# Substitutions in a minibinder against a Microvirga DUF6894 protein

The target was a DUF6894 domain-containing protein from Microvirga.

Target sequence: MPRFYFDVRDGAKFMPDDAGVELDSLEAAQRVAAEAAAEAAAKIGQDCLLQDDAQDVRVEVRNEHRQRVLTVTVSLEIHRVEPPPCA

Starting minibinder sequence: HEEEEANAANGPMVEMTAEVERERPGLRARHTITITAPAAAGPPAEIVERRFRRGRYRIRIRIVRAAGISDELYRNMLEILERFIDAAVAQ

Co-folded model of the target and the binder:
């Protein structure tokens, strides 16, 4: 069974996947990566309501030959145009 | 005759982007997902764009589809865009 590795970049923090996961196909690996990115997007949306900077999470999928076969990036940008008039 | 492109991804690729935007007085927030994968060389990529609203969110989907991507992968990526949109607007 081919093995795929799902590295995560959370802003400046890099979290390599040393173990990997055996999956039947590249399509299966793509589903896993995209689901991980969707979960990160939900978390970013909740956390960024407390922050005012851009944040991103990137999931990079490598095969057992160290080739990158998929990248999923999720980001949130908050742009303040002007202060609210009340407070 | 095929065209060779030296873009950021080094060759042909599938790219799907969804932007979910909420605008209030004094604040804009934009949630973006981008999915890229390598694709076989072939005909020029097709660009598909969709725009719609869900509540007070504006949603823009842009897909650059290179030849060679399977229908199953394409559908899986679309489902992930939908989950992303749901997460961004519901919670």
């Amino acid at each position: 069974m081919p093995r795929f590795y799902f590295d995560v970049r959370d802003g400046a923090k890099f979290m390599p996947d040393d173990a990997g996961v055996e999956l039947d196909s590249l399509e299966a690996a793509q589903r896993v990566a995209a689901e991980a990115a969707a979960e990160a997007a939900a978390k970013i949306g909740q956390d960024c309501l407390l922050q005012d900077d851009a944040q991103d999470v990137r999931v990079e999928v490598r095969n057992e030959h160290r080739q990158r076969v998929l990248t999923v990036t999720v980001s949130l940008e908050i742009h303040r145009v002007e202060p609210p008039p009340c407070a | 005759h095929e065209e060779e492109e030296a873009n950021a991804a080094n060759g042909p690729m599938v790219e799907m982007t969804a932007e979910v935007e909420r605008e209030r007085p004094g604040l804009r927030a934009r949630h973006t997902i981008t999915i890229t994968a390598p694709a076989a060389a072939g005909p020029p990529a097709e660009i598909v764009e969709r725009r719609f609203r869900r509540g007070r969110y504006r949603i823009r989907i842009r897909i650059v589809r290179a030849a060679g991507i399977s229908d199953e992968l394409y559908r899986n990526m679309l489902e992930i865009l939908e989950r992303f949109i749901d997460a961004a607007v519901a919670q």

All structures and outcomes were computed, not measured, with each effect derived by comparing predicted interfaces.

## 1. A29L+I35V

In binder strand 2, Ala29 grazed target Leu76, Glu77 and Ile78, while Ile35 rested on target Val72. The mutant was predicted to roughly keep the affinity of the starting design, which remained the template for further substitutions. Leu29 packed against target Ile78 and Val35 still reached Val72, suggesting that these small hydrophobic adjustments were either minor or offsetting.

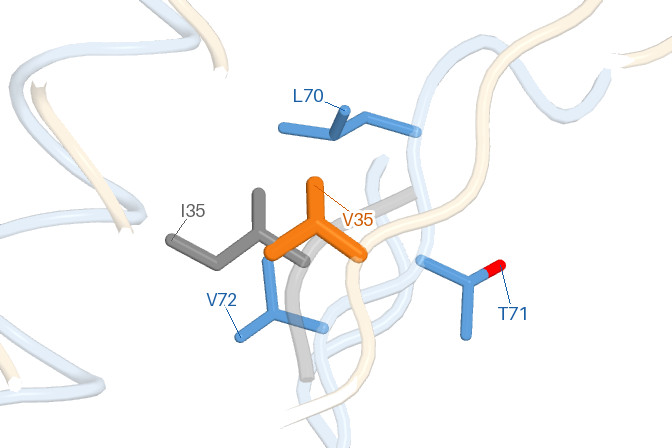
I35V beside target Leu70, Thr71 and Val72, with the old side chain gray, the new one orange and target residues blue. In every panel, a dashed line is a polar contact in that particular model; only those that persist from model to model count as bonds in the text.

## 2. T32S+A87I

Binder Thr32, in strand 2, shared a backbone hydrogen bond with target Ser75, whereas Ala87 in helix 2 had no stable contact. Predicted binding worsened, and the template was kept. Ser32 preserved the bond, and Ile87 met target Ala38 and Ala42. Serine's lower strand propensity or isoleucine's bulk may have outweighed the added contact.

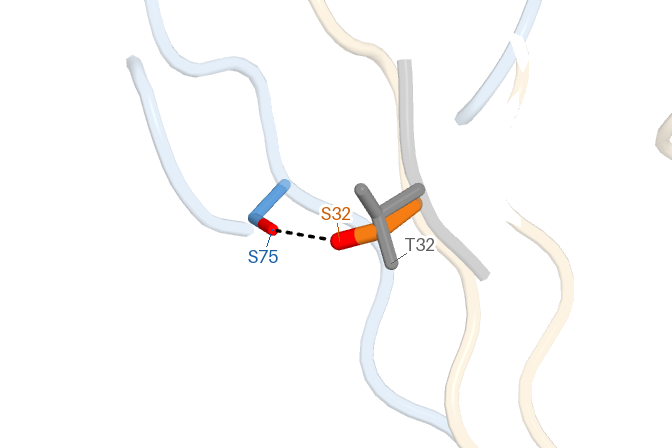
T32S beside target Ser75.

## 3. T34R+S70E+E72R

Binder Thr34 paired its strand backbone with target Thr73; neither Ser70 in a loop nor Glu72 in helix 2 steadily engaged the target. The mutant was expected to be better able to bind, and became the template.

Arg34 kept the pairing and Glu70 remained free, while Arg72 formed a salt bridge with target Glu27. Binder Leu73 moved from target Gln30 to Leu26 and Glu27, and binder Asn76 bonded to the Glu27 backbone. Reversing a negative charge near Glu27 may have helped in this template, although no substitution was isolated.

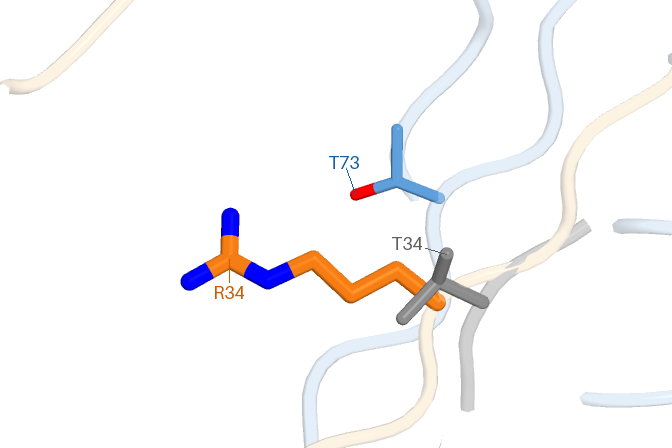
T34R beside target Thr73.

## 4. T36S+R72M+L73D

Binder Thr36, in strand 2, paired with target Thr71. In helix 2, Arg72 bridged to target Glu27, and Leu73 lay against target Leu26 and Glu27. According to the model, the substitutions likely diminished binding greatly, and they were discarded.

Ser36 kept its pairing, but Met72 and Asp73 scarcely reached the target, and binder Asn76 lost its bonds to target Glu27 and Arg31. Placing a short, acidic side chain at a packing position near Glu27 plausibly contributed to loosening this end of the helix.

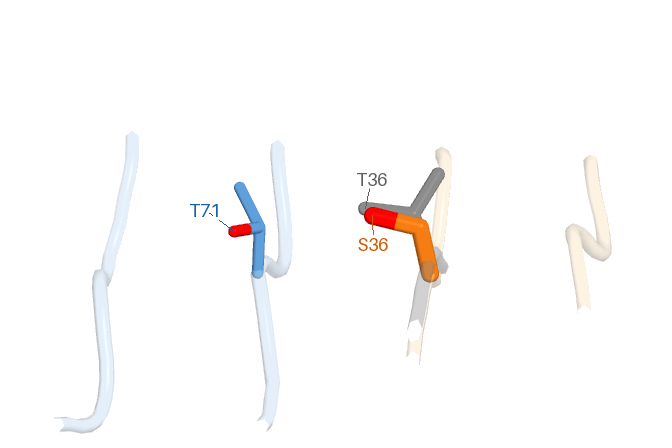
T36S beside target Thr71.

## 5. A8L+I35V

Binder Ala8, in helix 1, had no lasting target contact, and Ile35 touched target Val72. The mutant was predicted to lose much of its affinity and was not retained. Leu8 made no steady contact and Val35 still met Val72, yet binder Asn76 lost hydrogen bonds to target Glu27 and Arg31. Contacts at the substituted sites did not explain so large a decline.

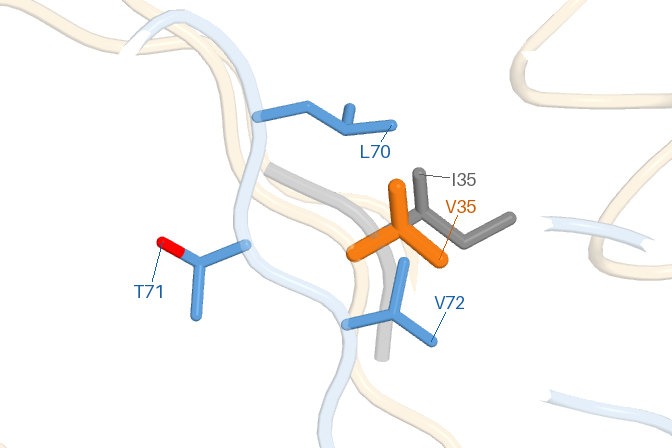
I35V beside target Leu70, Thr71 and Val72.

## 6. T36I+N76L

Binder Thr36 paired with target Thr71, while Asn76 in helix 2 hydrogen-bonded to target Gln30, Arg31 and the Glu27 backbone. Modelled binding worsened sharply, leaving the template unchanged. Ile36 maintained the pairing; Leu76 lay against Gln30 and Arg31 without those hydrogen bonds, and binder Leu73 lost target Leu26. In this pose, nonpolar contact may have been insufficient to replace the polar network.

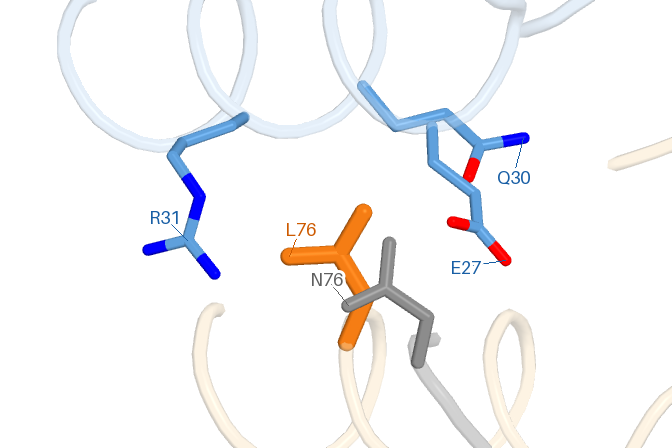
N76L beside target Glu27, Gln30 and Arg31.

## 7. E2Q+R30M+I35V

Binder Glu2, in helix 1, had no stable partner. In strand 2, Arg30 made a backbone bond and a salt bridge with target Glu77, and Ile35 contacted target Val72. The mutant was expected to be far less able to bind, and was set aside.

Gln2 stayed free, Met30 kept only the backbone bond, and Val35 touched target Leu70 and Val72. Binder Leu73 lost target Leu26 and Glu27. The missing salt bridge or the disturbed helix packing may have contributed, but their effects could not be separated.

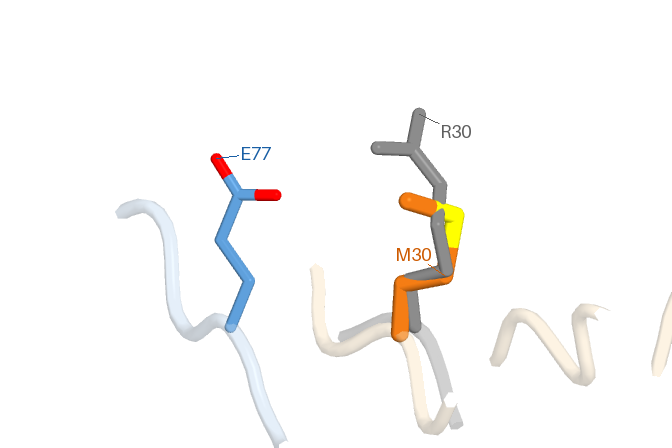
R30M beside target Glu77.

## 8. R22L+N76L

Binder Arg22, in strand 1, lacked a steady contact, while Asn76 hydrogen-bonded to target Glu27, Gln30 and Arg31. The model indicated that the pair likely enhanced binding, and this mutant became the template.

The binder shifted on the target. Leu22 still had no stable partner, but Leu76 now reached target Ala34 as well as Gln30, and binder His31 exchanged target Leu76 for Val74 and the Ser75 backbone. Given the opposite result in mutant 6, the value of N76L appeared to depend on its accompanying substitution and on a pose that offered leucine a nonpolar surface.

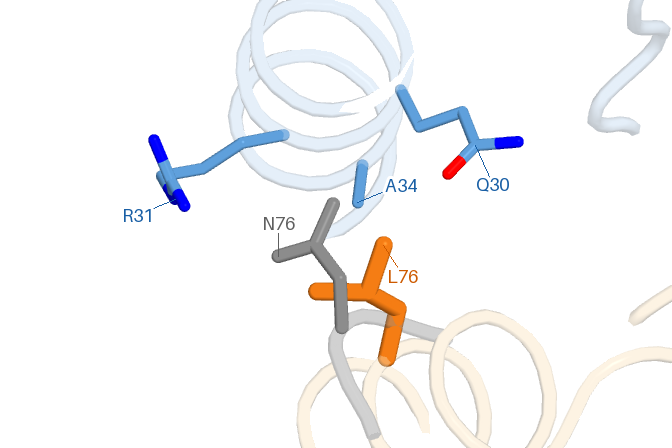
N76L beside target Gln30, Arg31 and Ala34, with the old binder laid onto the new pose.

## 9. H31L+T36I

In binder strand 2, His31 contacted target Ala41 and Val74 and bonded to the Ser75 backbone; Thr36 paired with target Thr71. The mutant was predicted to gain affinity and was adopted as the template.

Leu31 settled among target Ile44, Val74 and Leu76, while Ile36 kept the backbone bond. Leucine probably suited this hydrophobic patch between the target's helix and strand, and β-branched isoleucine is well suited to strands, so either could have contributed.

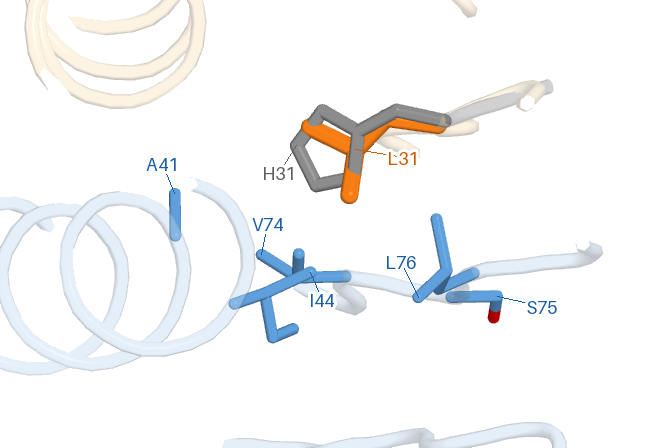
H31L among target Ala41, Ile44, Val74, Ser75 and Leu76.

## 10. G26N+R34T+R72E

Binder Gly26, in a loop, and Arg34 made backbone bonds with target Val81 and Thr73, respectively, while Arg72 bridged to target Glu27. Predicted binding roughly held, and the template stood.

Asn26 lost its bond, Thr34 stayed paired, and Glu72 only brushed target Arg31. Binder Glu70 also came near the like-charged target Glu27. That these changes cost so little suggested that the salt bridge was dispensable in this template.

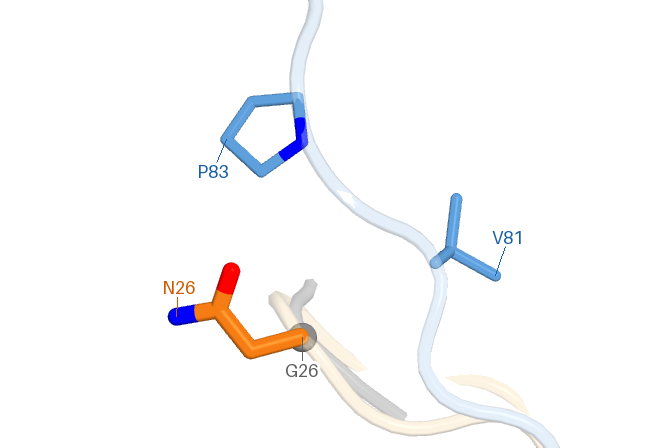
G26N beside target Val81 and Pro83.

## 11. G26N+L31I

Binder Gly26 bonded to the backbone of target Val81, and Leu31 lay against target Ile44, Val74 and Leu76. The mutant was expected to be about as able to bind, and was not carried forward. Asn26 kept the bond this time, while Ile31 retained Ile44 and Val74. Either aliphatic isomer seemed adequate for this patch.

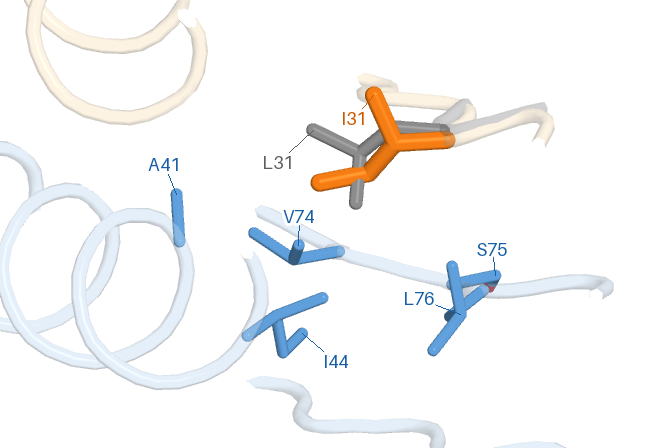
L31I among target Ala41, Ile44, Val74, Ser75 and Leu76.

## 12. I33V+F84L

Binder Ile33, in strand 2, only skimmed target Thr73, whereas Phe84 in helix 2 covered target Ala41, Ile44 and Gly45. By the model's account, the substitutions likely diminished binding, so the template was kept.

Val33 touched target Val74, and Leu84 contacted target Ala38, Ala41 and Val74. Binder Leu31 lost target Ile44 and Val74, and binder Arg30 lost its salt bridge. Shrinking both hydrophobic side chains may have rearranged the packing at their neighbors' expense.

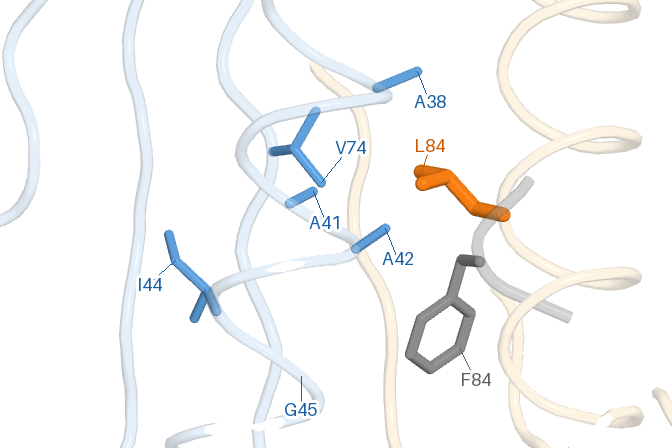
F84L among target Ala38, Ala41, Ala42, Ile44, Gly45 and Val74.

## 13. M13W+R30M

Binder Met13, in strand 1, grazed target Arg68, and Arg30 engaged target Glu77 through both backbone and charge. The mutant was predicted to keep about the same affinity and did not replace the template. Trp13 lay against target Arg68 and Val69, while Met30 retained only the backbone bond. Either the salt bridge mattered little here or the larger aromatic surface compensated for it.

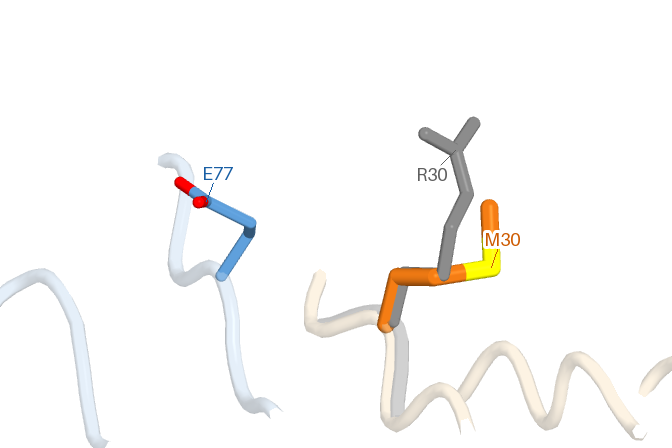
R30M beside target Glu77.

## 14. R34T+Y57F

Binder Arg34 paired with target Thr73, and Tyr57 in strand 4 lightly touched target Cys48 and Leu49. Computed binding essentially held, and the template was unchanged. Thr34 preserved the pairing, and Phe57 had no steady contact. Position 34 apparently acted through its backbone, which either residue could supply.

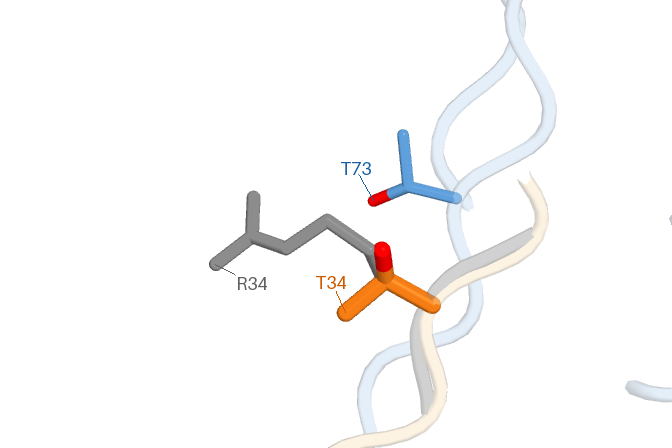
R34T beside target Thr73.

## 15. L73F+I80L

In binder helix 2, Leu73 contacted target Gln30 and Leu70, and Ile80 sat on target Ala34, Ala37 and Ala38. The mutant was expected to be less able to bind, and was dropped.

Phe73 kept the same partners, but Leu80 traded Ala34 for target Ala41. Binder Leu31 lost target Ile44, and binder Arg30 lost its salt bridge. Since both substitutions preserved hydrophobicity, altered shape was the likelier cause.

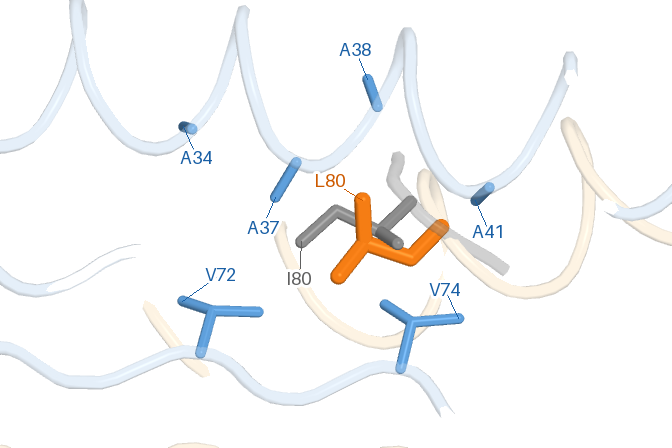
I80L among target Ala34, Ala37, Ala38, Ala41, Val72 and Val74.

## 16. R30N+R34A+R72I

Binder Arg30 and Arg72 formed salt bridges with target Glu77 and Glu27, respectively, and Arg34 paired with target Thr73. The model suggested that the substitutions likely had little effect on binding, and the template remained. Asn30 and Ala34 kept their backbone bonds, and Ile72 still leaned on Glu27. Tolerance of losing both bridges implied that strand pairing and packing mattered more.

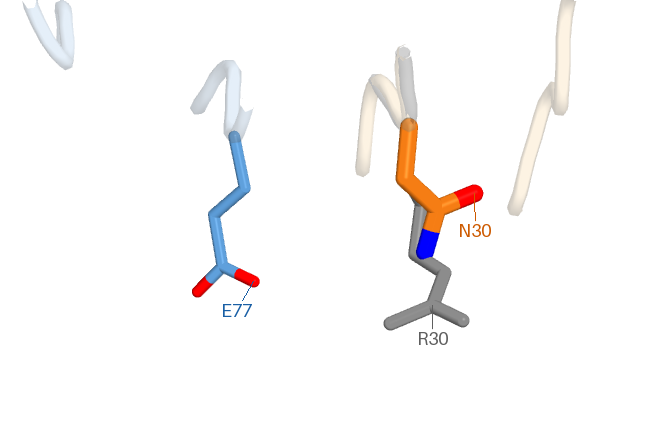
R30N beside target Glu77.

## 17. Y57F+L76I+A88M

Binder Tyr57 brushed target Cys48 and Leu49. In binder helix 2, Leu76 contacted target Gln30, Arg31 and Ala34, and Ala88 met target Gly45. The mutant was predicted to retain similar affinity and was not adopted.

Phe57 had no stable partner, Ile76 kept Gln30 and Ala34, and Met88 additionally reached target Cys48. Binder Leu31, Leu73 and Ile80 each lost some packing, which may have offset the gain at the helix end.

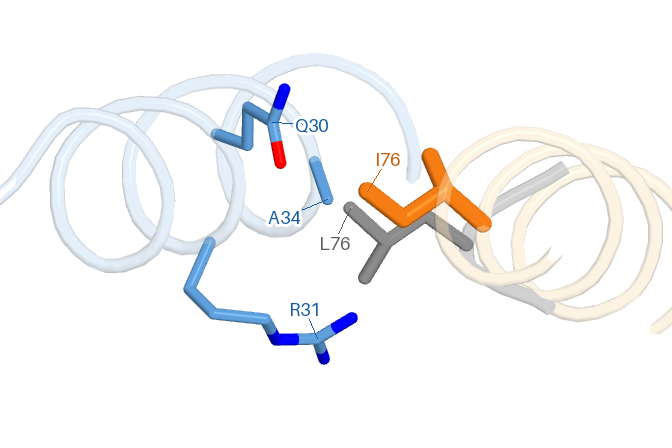
L76I beside target Gln30, Arg31 and Ala34.

## 18. R34K+A87K

Binder Arg34 paired with target Thr73, while Ala87 faced target Ala42, Gly45 and Gln46. Predicted binding held at about the same level, and the template was kept. Both lysines preserved these contacts. At position 87, a flexible chain could presumably pack while directing its charge toward solvent.

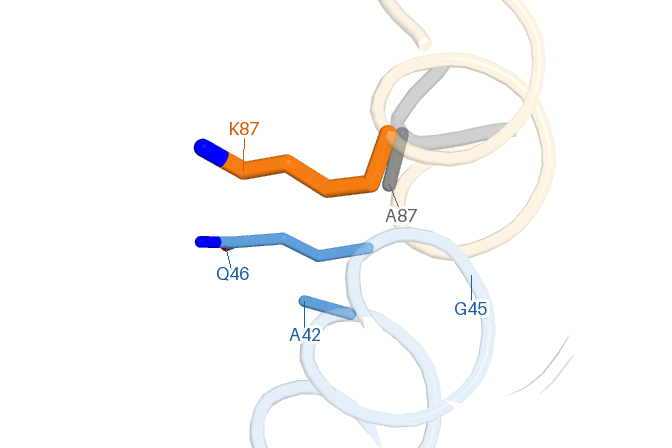
A87K beside target Ala42, Gly45 and Gln46.

## The resulting design and the target's preferences

Mutant 9 was the best design overall, with far better predicted binding than the start. It carried R22L+H31L+T34R+T36I+S70E+E72R+N76L.

Final sequence: HEEEEANAANGPMVEMTAEVELERPGLRARLTIRIIAPAAAGPPAEIVERRFRRGRYRIRIRIVRAAGIEDRLYRLMLEILERFIDAAVAQ

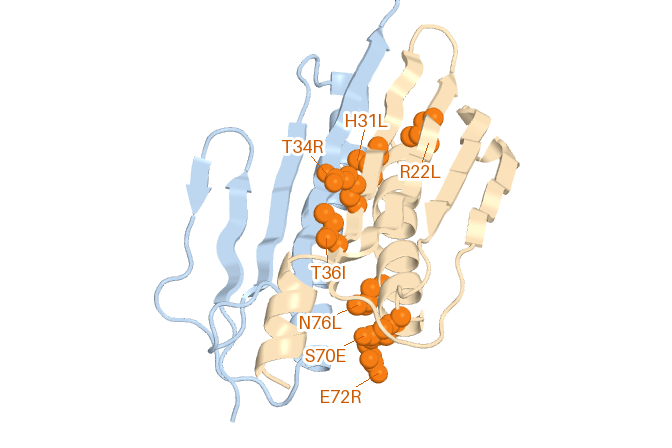
The final complex, with the target pale blue, the binder pale orange and side chains differing from the start as orange spheres.

The predictions favored a binder that paired one strand with the target's strand and laid a hydrophobic helix face against the target's helix. Binder positions 26, 28, 30, 32, 34 and 36 supplied backbone bonds along target Val81 to Thr71. Side chains at 30 and 34 could vary in the final template, and the salt bridges to target Glu27 and Glu77 appeared optional there.

For packing, the favored binder residues were leucine or isoleucine at 31, against target Ile44 and Val74; Ile35 against target Val72; Leu73 near target Gln30; and, in the shifted pose, leucine or isoleucine at 76, against target Ala34. Binder Ile80 and Phe84 covered the alanine-rich target helix, while positions 87 and 88 accepted longer, flexible chains.

The predictions disfavored mutants with aspartate or phenylalanine at binder position 73, leucine at 80 or 84, or serine at 32 or 36, and no mutant containing I35V improved. Each of these substitutions came with others, so the cautions apply most firmly to the combinations tested. Indeed, T36I and N76L fared poorly together in an earlier template, yet both belonged to the best predicted design.